# A minibinder on the sheet face of ribosomal protein bS6

The binder covered a face of the β-sheet of bS6, a small ribosomal subunit protein from Candidatus Paceibacterota, along with adjoining loops and helices. This surface had hydrophobic and aromatic side chains in the middle and several glutamates to one side. The 74-residue binder lay against it mainly through its first helix, the following loop and its first strand.

Target sequence: MKLKTTAKIKLYELTYLVSGSFTDSELTKVQEAVQALVKKHKGVIKSEDAWGKKSLAYGIRQAGKTHTEAHFIHLIVELDSAKAPAFERDVYLNNDVIRHLLVEAEAIEKIEAEEKLKEKLGKAEK

Starting binder: QEELRRRRRRLRKIRIKIIAALLQYLEPDSTARVKLEFKDGKWVFTFPENFKMSERGKEAFEKEVKKILEEEEQ

Folding the sequences together gives this model.
């Protein structure tokens, strides 16, 4: 009898914040650390975008500091869904990450398909 | 085709802004795995049981989302 365990690979978006006081070099080191966490959990990075340094709506208190601005980093990763909780925990435990949010990614084609249908119905009404 | 590409870029921009807003209004030490979908012309959130946001945070987040949607639909 042959049994295979198949991982449920999903696309995730990880968005996280790093202190606005970090230089570009310091930020790159944080990005590398997060990339290593993805690899630790056998994930694959599909994209990584630095959204830039932005003012925060209010001060975020973390690690004894109040942050009024932060670097926003966005990743899309492929990851076994069973690994996602441990991966998120490791990101949470990184002291250089002020906040993070892990979201299941939605295929852009699905969004486009829904928009196309609604647009078609809207034009018919006019 | 031009209009469809413009709409797609707008939806992606809206999603990014909503995620950024949510990040700012979460409790500081919260661990959150959230599902965000655009279904039937609406943005739908699914929050885990351990998700935490104060009432003031919820109100501020809802106002910010409303503002994002109004700005991006113009």
């Amino acid at each position: 009898m042959k049994l295979k365990t198949t991982a449920k690979i999903k696309l995730y978006e990880l968005t996280y914040l790093v202190s606005g006081s970090f230089t570009d070099s310091e930020l790159t080191k944080v990005q590398e650390a997060v990339q290593a966490l993805v690899k630790k959990h056998k994930g694959v990075i599909k994209s990584e975008d630095a959204w830039g340094k932005k003012s925060l709506a209010y001060g975020i208190r973390q690690a004894g500091k109040t942050h009024t601005e932060a670097h926003f980093i966005h990743l899309i990763v492929e990851l076994d869904s069973a690994k996602a909780p441990a991966f998120e925990r490791d990101v949470y435990l990184n002291n250089d990450v002020i906040r993070h949010l892990l979201v299941e990614a939605e295929a852009i084609e699905k969004i486009e398909a829904e928009e196309k249908l609604k647009e078609k119905l809207g034009k018919a009404e006019k | 085709q031009e209009e469809l590409r413009r709409r797609r870029r707008r939806l992606r921009k809206i999603r990014i802004k909503i995620i950024a807003a949510l990040l700012q209004y979460l409790e500081p030490d919260s661990t959150a795995r959230v599902k965000l979908e655009f279904k039937d012309g609406k943005w739908v959130f699914t929050f885990p049981e351990n998700f935490k946001m104060s009432e003031r945070g919820k109100e501020a987040f809802e106002k910010e989302v409303k503002k994002i949607l109004e700005e991006e639909e113009q």

All structures and binding outcomes here were predicted by computer, and none was measured. Each variant was made from the running best and compared with it. Mutations always refer to the binder.

## 1. R7N/L23W/L26F

Arg7, in the first helix, had no steady contact. Leu23, further along it, packed against target Thr15, Leu17, Arg99, His100 and Leu101, and the backbones of Leu23 and loop residue Leu26 hydrogen-bonded to target Arg99. With these mutations, the binder was predicted to bind worse. No reliable pose emerged. Tryptophan may have been too bulky for the site around position 23, although it was not tested alone.

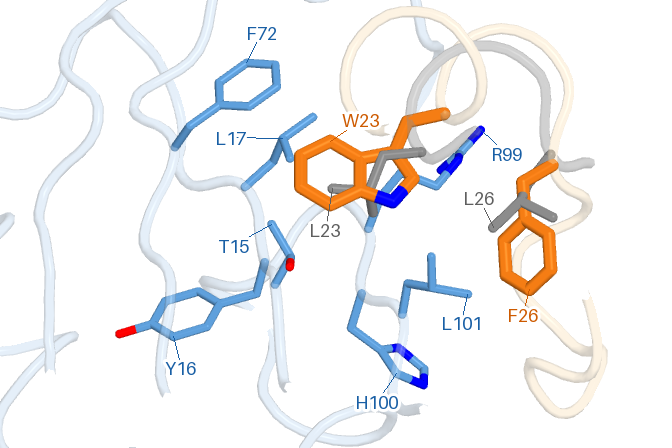
L23W and L26F near target Leu17, Arg99 and Leu101, with old side chains gray, new ones orange and target residues blue. Here and below, any dashes link polar atoms that lie close in one sampled model; some don't hold up in repeat predictions, and the text doesn't count them.

## 2. I16K/L23V/R33V

In the first helix, Ile16 lay on target Trp51 and Leu23 on the patch around Leu17. Loop residue Arg33 touched target Pro85 and Leu102 and formed a salt bridge with Glu88. The predicted effect was favorable, and this variant became the running best.

Lys16 still packed on Trp51, as its long aliphatic stem allows. Val23 kept the leucine's packing partners and added target Phe72, while Val33 gave up the salt bridge and lay on target Tyr12 and Leu102. Binder residues 26, 28 and 29 also gained packing, suggesting that smaller side chains let the loop settle closer.

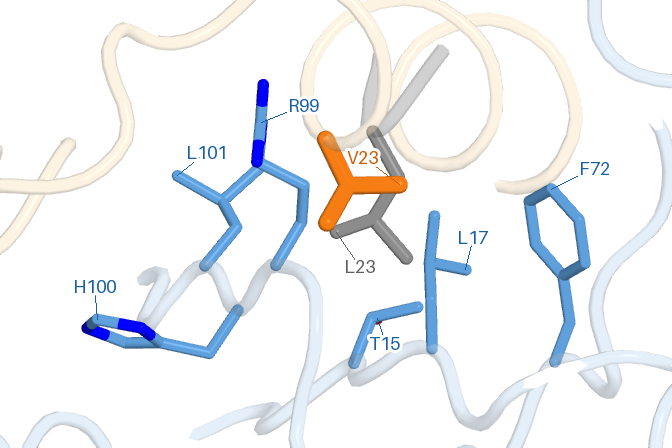
L23V among target Thr15, Leu17, Phe72 and Leu101.

## 3. R8Y/R12N/D29V

Arg8 touched target Ile111 and paired with Glu115. One helical turn on, Arg12 rested on target Glu112, and in the loop Asp29 lay on target Tyr92. In silico, affinity was on par with the running best, which was retained. Tyr8 packed on Ile108 and Ile111, and Asn12 hydrogen-bonded to Glu109 and Glu112. These gains may have offset the loss of the Glu115 salt bridge and of a backbone bond from binder Ala32 to target Glu88.

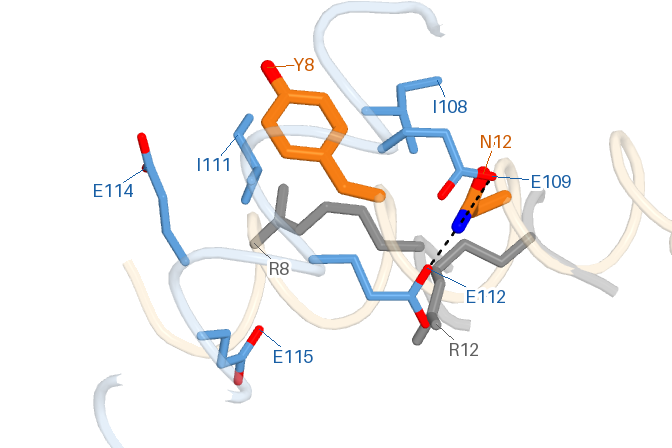
R8Y and R12N beside target Ile108, Glu109, Ile111 and Glu112.

## 4. R5M/I19A/G57P

In the first helix, Arg5 paired with target Glu115 and Ile19 packed on target Thr15. Gly57, in the second helix, grazed target Tyr58. These changes were expected to weaken binding and were dropped. Met5 and Pro57 made no lasting contact, Ala19 scarcely reached the sheet, and binder Val23 lost Phe72. Thinner packing, the missing salt bridge or a proline straining its helix could each have contributed.

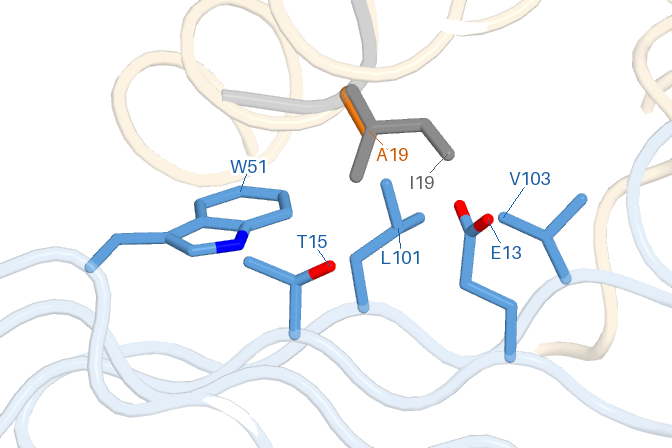
I19A above target Thr15, Trp51 and Leu101.

## 5. A20L/V23N/Q24W/K35R

Ala20 sat against target Trp51 and Phe72, with Val23 on the neighboring hydrophobic patch. Gln24 packed on target Leu56 and Phe72 and hydrogen-bonded to the Ala57 backbone, while Lys35, in the strand, touched target Glu104. The modelled effect was strongly unfavorable, and no dependable pose was found. Burying a polar amide at position 23 was a plausible cause, as was crowding at 20 or 24.

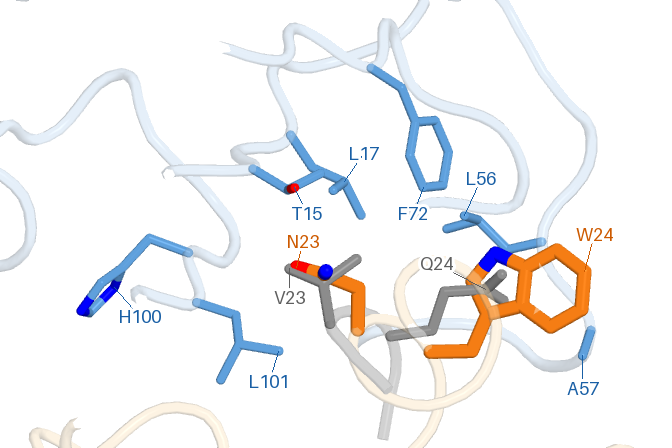
V23N and Q24W near target Leu17, Leu56, Phe72 and Leu101.

## 6. R8F/A20W/L36H

Arg8 contacted target Ile111 and Glu115, Ala20 faced target Trp51 and Phe72, and Leu36, in the strand, brushed target Val103 and Glu104. Computed affinity fell far below that of the running best, and the complex could not be placed with confidence. Since tyrosine had been tolerated at position 8, a rigid indole wedged against the target's aromatic rings seemed the likelier problem, though His36 might also have disturbed the fold.

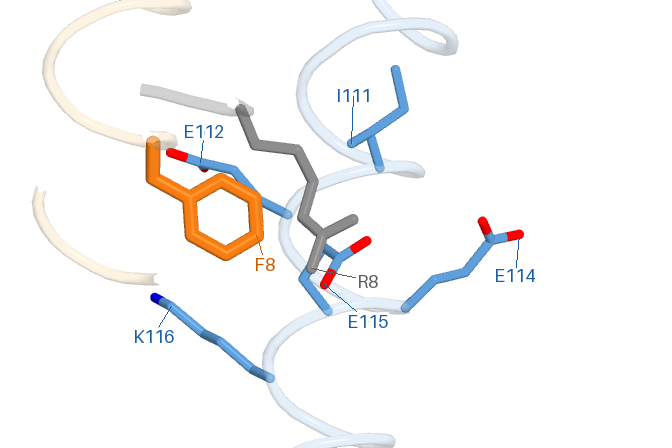
R8F beside target Ile111, Glu112 and Glu115.

## 7. R8L/I19K/A32G

Arg8 paired with target Glu115, Ile19 rested on target Thr15, and the backbone of loop residue Ala32 bonded to target Glu88. With these mutations, the binder was predicted to bind far better, and it became the running best.

Leu8 had no steady contact, and Gly32 kept the backbone bond. Lys19 packed on target Glu13, Trp51 and Leu101, formed salt bridges with Glu13 and Glu109, and hydrogen-bonded to His74. Lysine suited this border between nonpolar and acidic surface, but its share of the gain could not be separated from the other mutations.

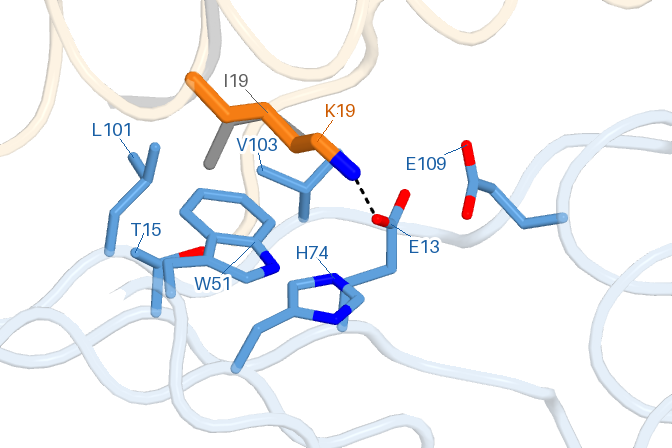
I19K among target Glu13, Trp51, His74 and Glu109.

## 8. Q1S/D29G

Gln1, at the amino terminus, had no stable partner, and Asp29 lay against target Tyr92. The computed effect was favorable, and both mutations were carried forward. Ser1 stayed free and Gly29 only skimmed Tyr92, so the contacts did not explain the gain.

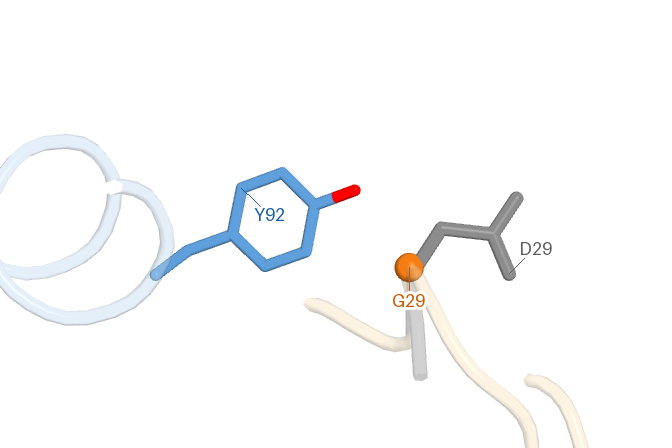
D29G beside target Tyr92.

## 9. V23L/Q24S/F38M

Val23 occupied the hydrophobic patch, Gln24 engaged target Leu56 and the Ala57 backbone, and Phe38, in the strand, grazed target Glu106. In silico, affinity declined relative to the running best. Leu23 reached the same residues as valine, but Ser24 lost the hydrogen bond and most of the packing, and Met38 held no contact. Binder Ala20 also left Trp51, and Leu26 left Leu101. Serine was probably too short, and leucine may have lifted the helix.

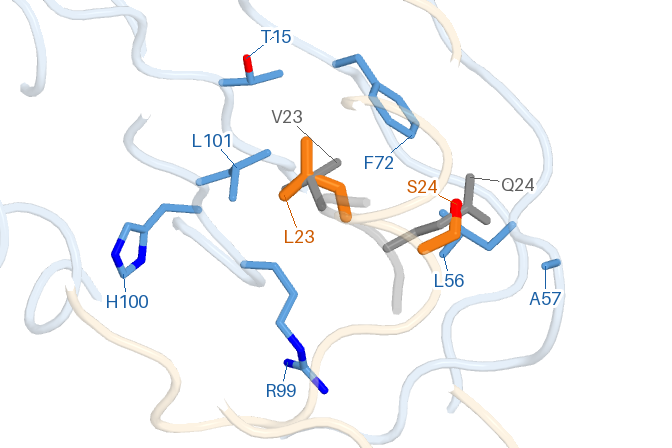
V23L and Q24S near target Leu56, Ala57, Phe72 and Leu101.

## 10. L4R/K35R/A60R

Leu4, early in the first helix, had no steady contact. Lys35 formed a salt bridge with target Glu104, and Ala60, in the second helix, brushed target Tyr58. The variant was expected to bind about equally well and was not kept. Arg35 touched Glu104 without the salt bridge, and the other new arginines found no firm partner, so the added positive charge apparently went unused.

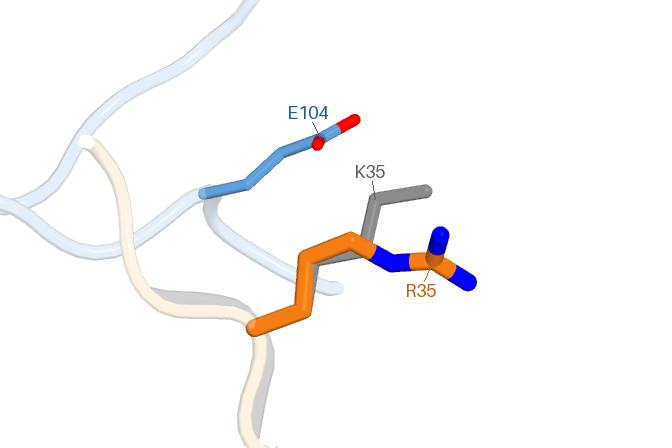
K35R beside target Glu104.

## 11. L26Q/E27G/G57N/L69V

In the loop, Leu26 packed on target Leu101 and bonded through its backbone to Arg99, which Glu27 grazed. In the second helix, Gly57 skimmed target Tyr58 and Leu69 had no lasting contact. The predicted effect was favorable, making this the running best.

Gln26 traded the leucine's contacts for a hydrogen bond to the target His100 backbone. Asn57 packed on and hydrogen-bonded to Tyr58, which also gained a bond from the binder's Gln24 backbone. Gly27 and Val69 added no contacts. The amides probably helped by satisfying polar groups at the rim.

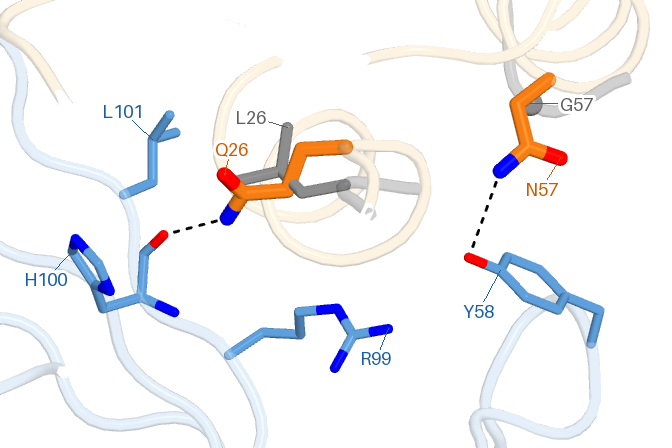
L26Q and G57N near target Tyr58, Arg99 and His100.

## 12. A20Q/K35R

Ala20 lay against target Trp51 and Phe72, and Lys35 against target Glu104. Modelled affinity was on par with the running best, which stood. Gln20 packed on both rings, so this position could accept a longer, flexible side chain, although binder Lys19 lost Trp51. Arg35 paired with Glu104 and Glu106 but approached target Lys10, whose like charge may have cancelled the benefit.

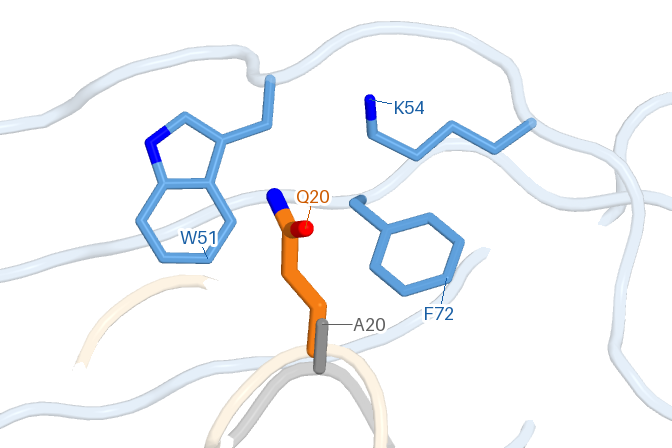
A20Q beside target Trp51, Lys54 and Phe72.

## 13. R5D/L22E/G29E

Arg5 barely reached target Glu115, Leu22 packed from the first helix onto target Leu101, and Gly29 skimmed target Tyr92. With these mutations, the binder was predicted to bind far worse, with no credible pose. Each added an acid near a target already rich in glutamate. Glu22 was the strongest suspect, because a carboxylate is costly to bury against leucine.

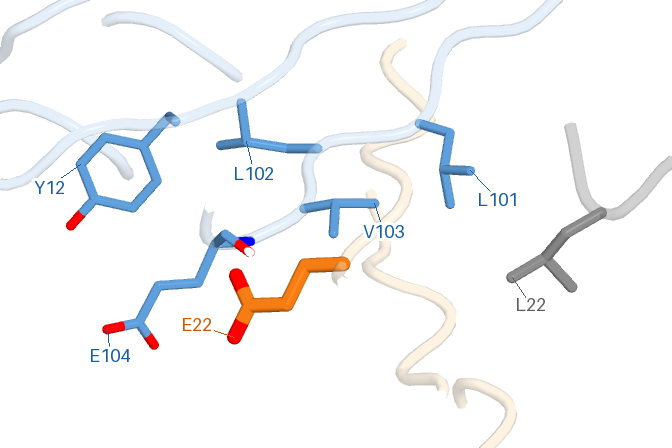
L22E near target Tyr12, Leu101 and Val103, with the variant laid onto the earlier design's pose.

## 14. V23S/Q24D/V33A

Val23 filled the hydrophobic patch, Gln24 engaged target Leu56, Ala57, Tyr58 and Phe72, and Val33 covered target Tyr12, Leu102, Val103 and Glu104. The computed effect was unfavorable. Ser23 made only glancing contact, Asp24 kept Leu56 and the Ala57 bond but lost Phe72 and Tyr58, and Ala33 retained only Tyr12 and Leu102. The shorter side chains probably left the interface underpacked.

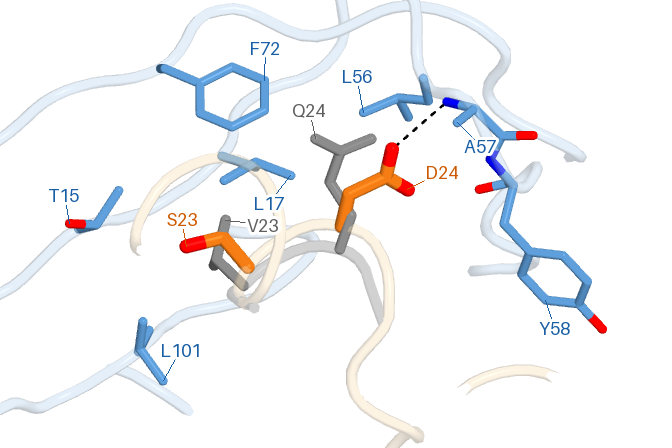
V23S and Q24D near target Leu17, Leu56, Ala57 and Phe72.

## 15. K19I/T31S

Lys19 packed on target Trp51, paired with Glu13 and hydrogen-bonded to His74, while loop residue Thr31 touched target Glu88. In silico, affinity roughly matched the running best, which was kept. Ile19 packed on target Thr15, Trp51 and Val103, and Ser31 barely met Glu88. Nonpolar packing apparently compensated for the lost polar bonds, a caution against crediting lysine alone for the large gain in variant 7.

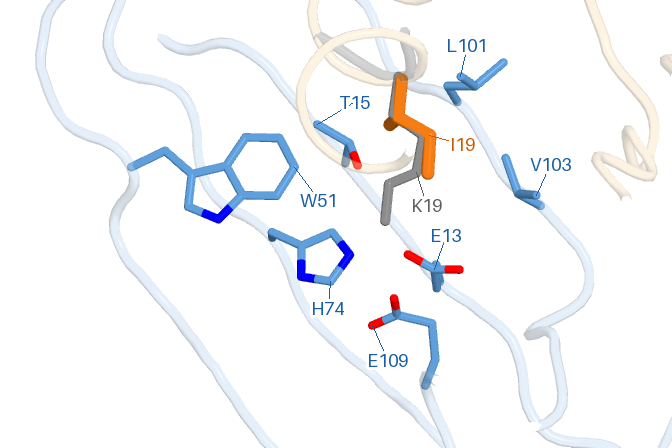
K19I among target Glu13, Thr15, Trp51 and Val103.

## 16. L8F/R15I/V33H/E37R

Leu8 grazed target Ile108 and Ile111. Arg15, in the same helix, formed salt bridges with target Glu13 and Glu109 and bonded to the Glu104 backbone. Val33 covered the patch around target Tyr12, and Glu37, in the strand, lay against the like-charged target Glu106. The variant was expected to bind far worse.

Phe8 packed on Ile111 and Glu112, and His33 kept Tyr12 and Leu102 while hydrogen-bonding to Glu104. Arg37 found no steady partner, Ile15 merely brushed Ile108, and binder Lys19 lost Trp51 and His74. Loss of the Arg15 network was the likeliest cause, though it was not isolated.

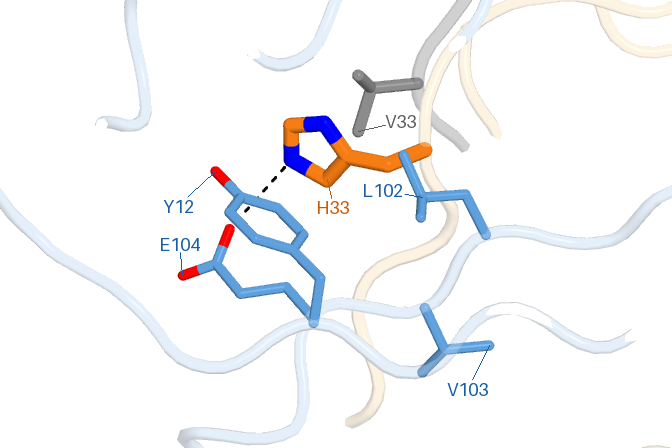
V33H beside target Tyr12, Leu102, Val103 and Glu104.

## The final design and the target's preferences

The best design was variant 11, which also carried the mutations of variants 2, 7 and 8. It had a confidently modelled interface and was predicted to bind far better than the starting binder.

Final binder: SEELRRRLRRLRKIRKKIKAALVQYQGPGSTGVVKLEFKDGKWVFTFPENFKMSERNKEAFEKEVKKIVEEEEQ

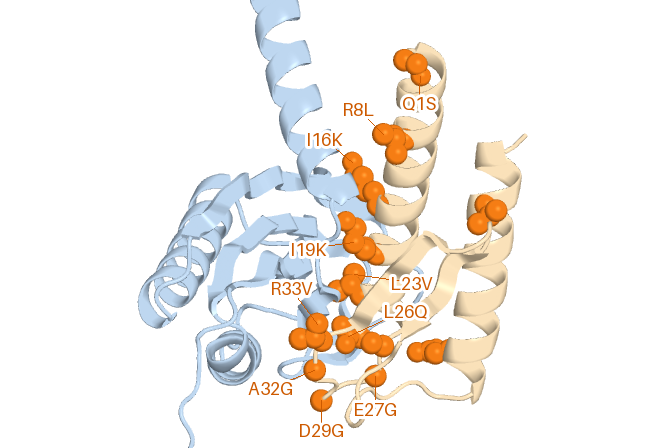
The final complex, with the target pale blue, the binder pale orange and side chains that differ from the start as orange spheres.

Because mutations came in groups, preferences at single positions remained inferences. The predictions favored a nonpolar center, with compact Val23 on the patch around target Leu17 and Phe72, Leu22 on target Leu101, and Val33 on target Tyr12 and Leu102. Beside it, they favored Arg15 against target Glu13 and Glu109, lysine or isoleucine at 19, and alanine or glutamine at 20. At the rim, the binder's Gln24, Gln26 and Asn57 supplied hydrogen bonds, while its Val34 backbone paired with target Leu102 and Glu104.

The predictions argued against bulky or polar residues at binder position 23, leucine or tryptophan at 20, an acid at 22, shorter side chains at 24, alanine at 19 and loss of Arg15.